The target is the S1 motif domain of the rRNA biogenesis protein RRP5 from Arabidopsis thaliana.

Target sequence: GSIVSGIIDTITSQAVIVRVKSKSVVKGTISAEHLADHHEQAKLIMSLLRPGYELDKLLVLDIEGNNMALSSK

Starting minibinder sequence: PSRADLAREFEGKVREARRLMSKLDPASVPLHLKFLKYNQKNFAEAKTKRQQLSILNVMDLLFSILRQDIARYRAARAAAGLPPN

The two are predicted to dock like this:
Amino acid sequence: GSIVSGIIDTITSQAVIVRVKSKSVVKGTISAEHLADHHEQAKLIMSLLRPGYELDKLLVLDIEGNNMALSSK
Amino acid sequence: PSRADLAREFEGKVREARRLMSKLDPASVPLHLKFLKYNQKNFAEAKTKRQQLSILNVMDLLFSILRQDIARYRAARAAAGLPPN
């Protein structure tokens, strides 16, 4: 349940991959379902995001090694 | 806060989003406006404070995107020798 910030590394059709600011070797994944409650809204968000953008207030859902599952909801 | 308080906050966020869009690359405005209008529809249909709060959070994400797109546009204009947006 902690809160982190990330810098967008990659945007795919199904997820946004970020580098977690507080732990530079840690990557985070925000699946489309964790960007918005509605699929069309998640698609719009993903089309507007760009590598290098900062995302704040990301909730850590799970940690496995150097990977985090994150939610922007 | 009451639902009326959240509605006032939402309308304030709508006004700010529109103000920020005036500084954006005009070619980018239609997609950002589509996102804003979707949020307005969802807020109008929201039946609980939890739903309203969720949409307010999504509006904060829209602001973050807008500010970063505006900064990119401003930098691109400066690199091209154009006046600021």

All structures here are computed, so every effect on binding is a prediction rather than a measurement.

## Mutant 1: S64F

Built from the starting design, the first parent, the S64F mutant is predicted to be much the weaker binder. On binder helix 3, S64 only grazes target E54. The phenylalanine lies against target D56, and binder R72 loses contact with target R50. A bulky, nonpolar ring probably suits this acidic spot poorly.

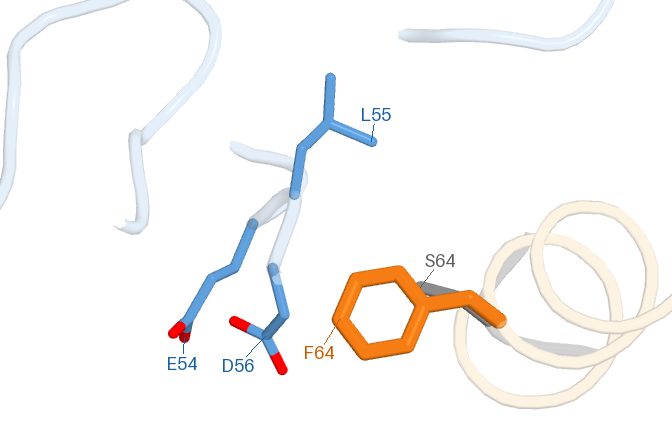
S64F with target E54, L55 and D56, showing the old side chain in gray, the new one in orange and target residues in blue. Throughout, dashed lines are the polar contacts of just the one model drawn; the description keeps to bonds found in a majority of the models.

## Mutant 2: Q68D

According to the model, Q68D leaves binding essentially unaffected. On helix 3, Q68 rests against target Y53 and hydrogen-bonds to the backbone of target E54. Aspartate does both, which may explain why its shorter reach and negative charge are tolerated. The parent keeps Q68.

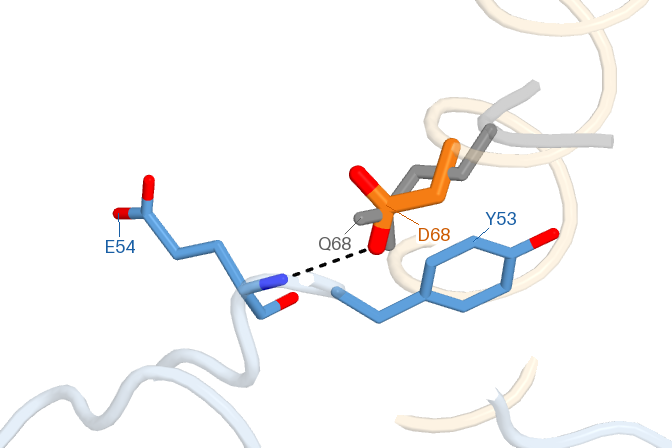
Q68D with target Y53 and E54.

## Mutant 3: Q68I

Q68I leaves the binder's predicted hold on the target about as it was. Isoleucine still touches target Y53, but its side chain cannot hydrogen-bond to the target backbone. New contacts from binder N42 to target Q41 and binder N57 to target K73 may compensate. The edit is not kept.

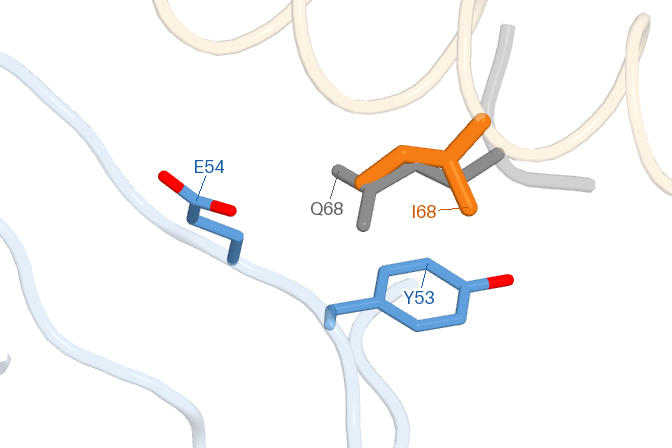
Q68I beside target Y53 and E54.

## Mutant 4: L31G

L31G likely makes a better binder than the parent. On helix 2, leucine packs against target L44 and L48, which glycine hardly reaches. Removing a hydrophobic contact is usually costly, and glycine tends to destabilize helices, so neither contacts nor chemistry explain the gain. This mutant becomes the parent.

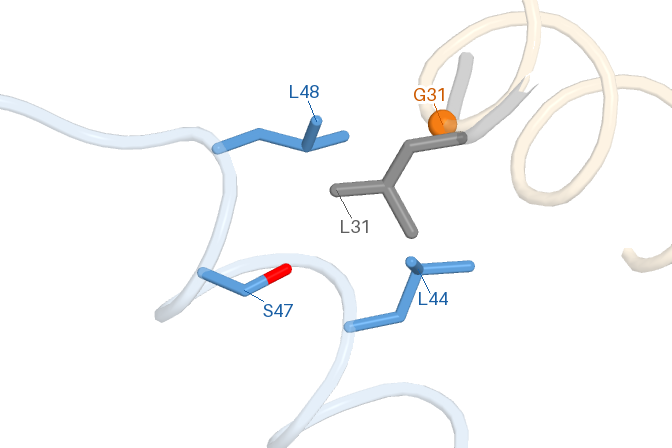
L31G with target L44, S47 and L48.

## Mutant 5: Q68R

Introduced into this parent, Q68R is a predicted setback for binding. Arginine stays against target Y53, but its hydrogen bond goes to the backbone of target G52 instead of E54. Binder H32 also loses contact with target L48. The longer, positive side chain may fit this strand less well, and the edit is dropped.

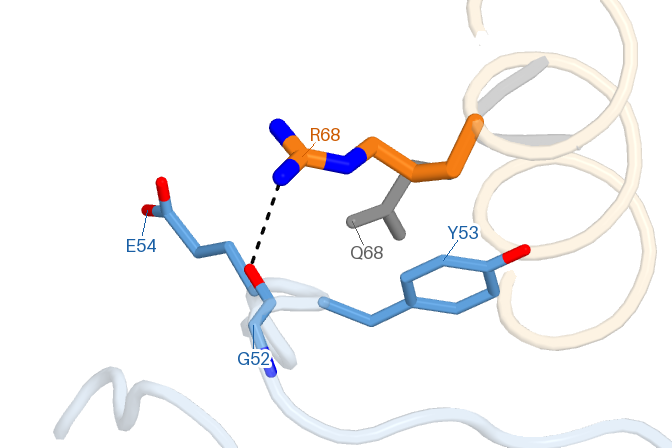
Q68R with target G52, Y53 and E54.

## Mutant 6: Q68Y

Following Q68Y, the target is expected to be bound about as well as by the parent. Like glutamine, tyrosine lies against target Y53 and E54 and hydrogen-bonds to the E54 backbone. There appears to be room for a ring that preserves these contacts. The parent is unchanged.

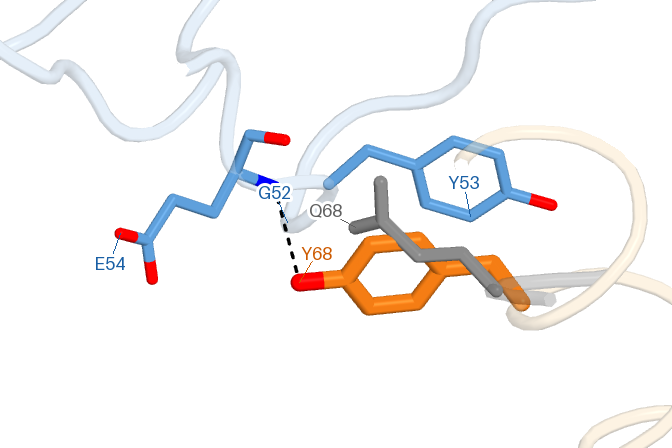
Q68Y beside target G52, Y53 and E54.

## Mutant 7: L61V

The L61V mutant is computed to be neither stronger nor weaker than its parent. Leucine and valine both reach from helix 3 to target I45, so a smaller hydrophobic side chain seems sufficient here. L61 stays.

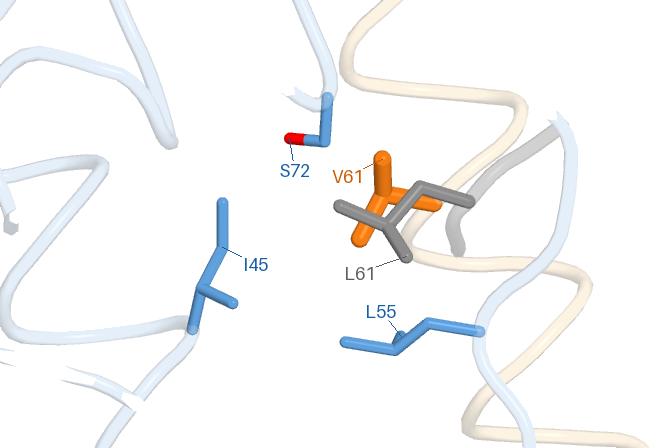
L61V with target I45, L55 and S72.

## Mutant 8: L61H

In the model, L61H decreases binding. Histidine gives up target I45 and instead touches target S72, hydrogen-bonding to its backbone. Taken with the valine result, this suggests that nonpolar contact with I45 is worth more than the new polar bond. The edit is discarded.

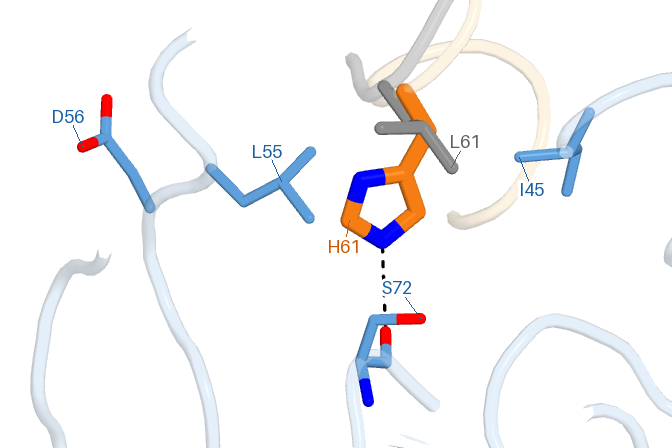
L61H with target I45, L55, D56 and S72.

## Mutant 9: F35K

F35K leaves the predicted grip on the target far looser. From helix 2, F35 contacts target Q41, I45 and L48, whereas lysine meets L44 and L48. The whole binder shifts, and its H32, K34 and Y38 lose their contacts with target L48, L44 and Q41, respectively, although helix 3 gains some others. A charge on this hydrophobic patch is the likely cause, and the parent keeps F35.

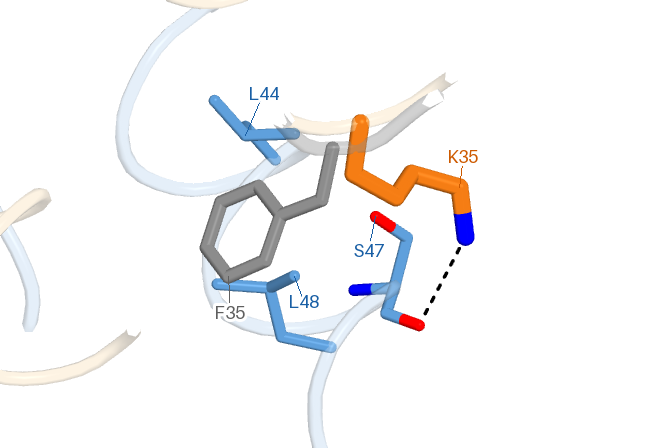
F35K with target L44, S47 and L48, the old binder superimposed on the new pose.

## Mutant 10: D69A

With D69A, the binder is likely better than its parent. On helix 3, aspartate touches and hydrogen-bonds to target Y53, which alanine only brushes. Meanwhile binder R72 leaves the like-charged target R50 and hydrogen-bonds to the backbone of target P51, and binder V58 meets target Q41. The gain may come from this rearrangement, or from no longer having to strip water from a carboxylate. This mutant, carrying L31G and D69A, becomes the parent.

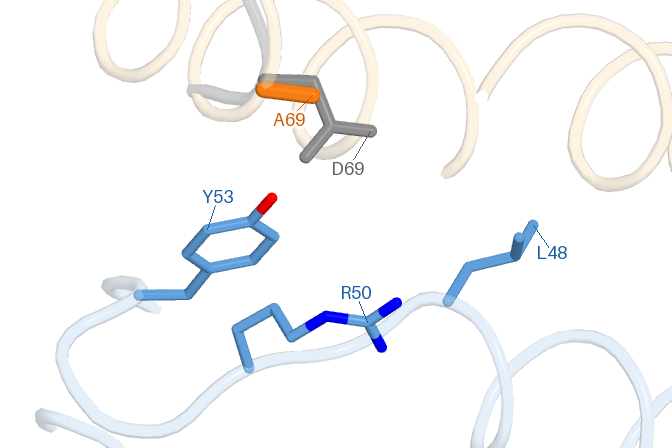
D69A with target L48, R50 and Y53.

## Mutant 11: R72E

In this binder, R72E is predicted to be a neutral change. The helix 3 arginine bonds to the backbone of target P51 and leans on target Y53. Glutamate instead forms a salt bridge with target R50 and a hydrogen bond to Y53. One set of interactions seems to replace another of similar value, and R72 remains.

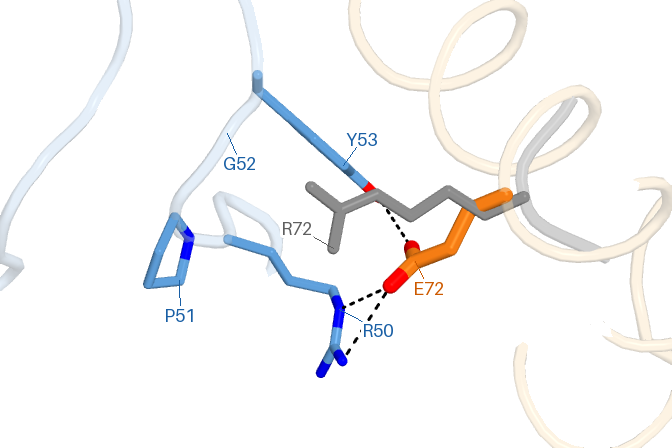
R72E with target R50, P51, G52 and Y53.

## Mutant 12: K34I

After K34I, the target is expected to be held about as well as before. Both side chains reach from helix 2 to target L44. Lysine probably contributes through its hydrocarbon stem, a role isoleucine can also fill. The edit is not carried forward.

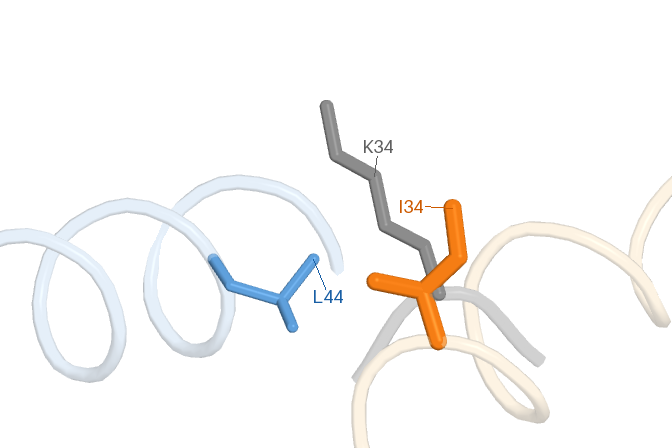
K34I beside target L44.

## Mutant 13: Q68V

Made from the current parent, the Q68V mutant is predicted to bind far more weakly. Valine keeps the contact with target Y53 but loses the hydrogen bond to the target E54 backbone. That loss may contribute, yet isoleucine lost the same bond in an earlier parent without a clear penalty. The contacts do not fully explain the size of the drop, and Q68 stays.

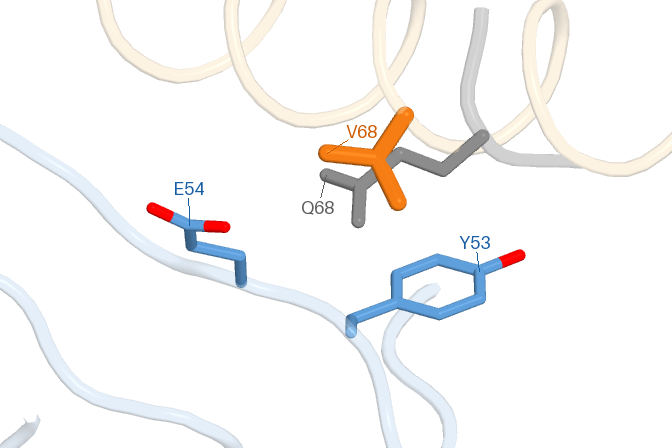
Q68V with target Y53 and E54.

## Mutant 14: N39Q

The model has N39Q leaving binding much the same. At this helix 2 position, either amide hydrogen-bonds to target Q41, so the bond apparently tolerates one extra methylene group. The parent retains N39.

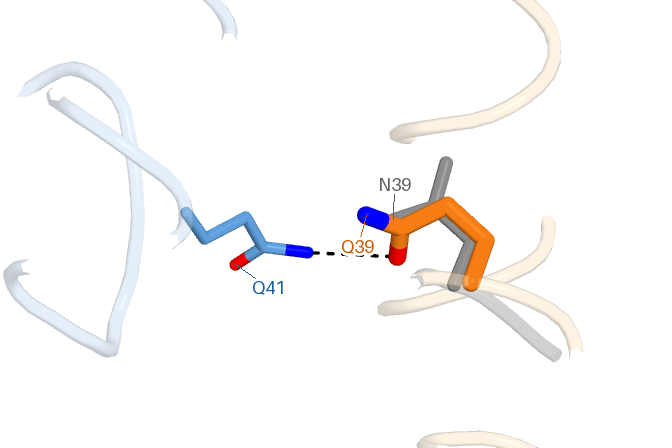
N39Q beside target Q41.

## Mutant 15: Y38W

Y38W leaves the modelled hold on the target roughly where it was. On helix 2, tyrosine covers target E40, Q41 and L44. Tryptophan trades L44 for target H38 and adds a hydrogen bond to Q41. Elsewhere, binder S54 loses its bond to target D37 and binder V58 leaves target Q41, perhaps cancelling any gain. Y38 is kept.

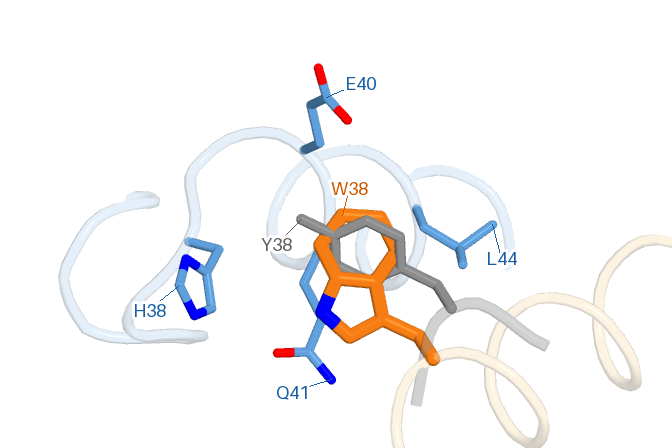
Y38W with target H38, E40, Q41 and L44.

## Mutant 16: A69S

A69S gives a binder likely on par with the parent. Serine, like alanine, makes only glancing contact with target Y53. Either small, uncharged residue seems acceptable here, and alanine stays.

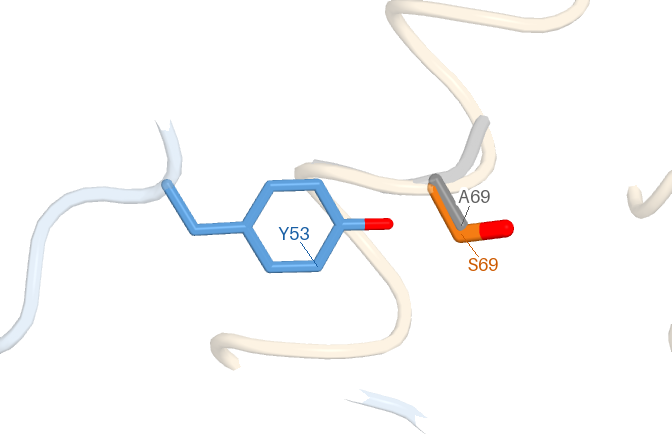
A69S beside target Y53.

## Mutant 17: Q68M

Placed in this parent, Q68M is a computed setback for binding. Methionine lies along target Y53 and E54 without the backbone hydrogen bond. Binder R72 moves back near the positive target R50, and binder S54 and V58 lose target D37 and Q41, respectively. As with valine, the missing backbone bond may matter more in this parent than in the starting design. The edit is dropped.

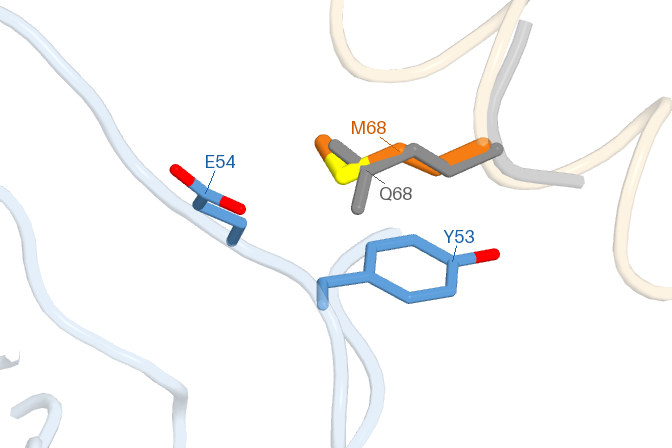
Q68M with target Y53 and E54.

## Mutant 18: F35L

Following F35L, the target is predicted to be bound better than by the parent. Leucine contacts the same target residues as phenylalanine, namely L44, I45 and L48, while binder N57 gains a hydrogen bond to the backbone of target S72. Unlike lysine, leucine keeps the patch nonpolar, and its smaller size may let the binder settle more comfortably. The edit is kept.

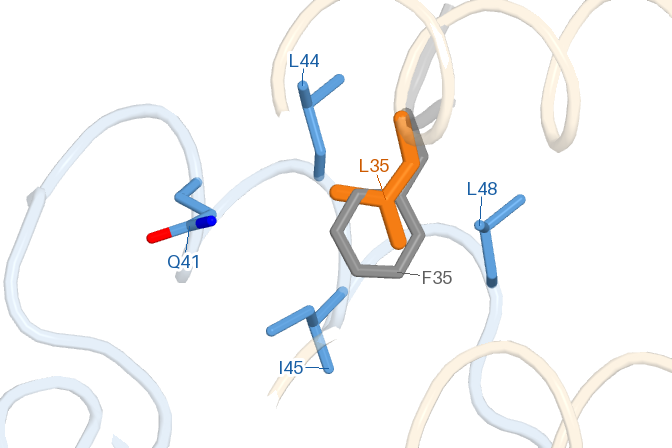
F35L with target Q41, L44, I45 and L48.

## The resulting design

The best design of the series carries L31G, F35L and D69A, and is predicted to bind far better than the start, with a confidently modelled interface.

Final sequence: PSRADLAREFEGKVREARRLMSKLDPASVPGHLKLLKYNQKNFAEAKTKRQQLSILNVMDLLFSILRQAIARYRAARAAAGLPPN

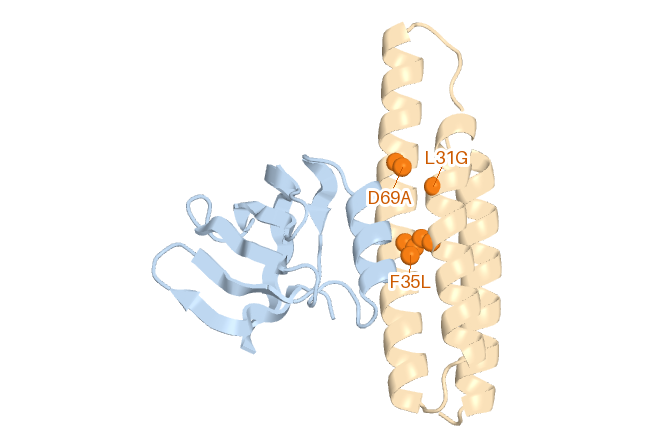
The final complex, with the target in pale blue, the binder in pale orange and side chains that differ from the start as orange spheres.

## What the predictions favor

The predictions favor nonpolar cover for the target's helical patch of L44, I45 and L48. On the binder, that means leucine at 35, leucine or valine at 61, and a hydrocarbon stretch at 34 from lysine or isoleucine. Binder H32 and I65 extend the cover over target L48 and L49, though neither is varied here.

Around this patch, the models favor an aromatic at binder position 38 and an amide at 39, both facing target Q41. Position 68 fares most consistently with a side chain that touches target Y53 and hydrogen-bonds to the target E54 backbone, as glutamine, aspartate and tyrosine do. Glycine is preferred to leucine at binder position 31, a small uncharged residue suits 69, and 72 accepts arginine or glutamate.

The predictions argue against phenylalanine at binder position 64, lysine at 35, histidine at 61, aspartate at 69, and arginine, methionine or especially valine at 68.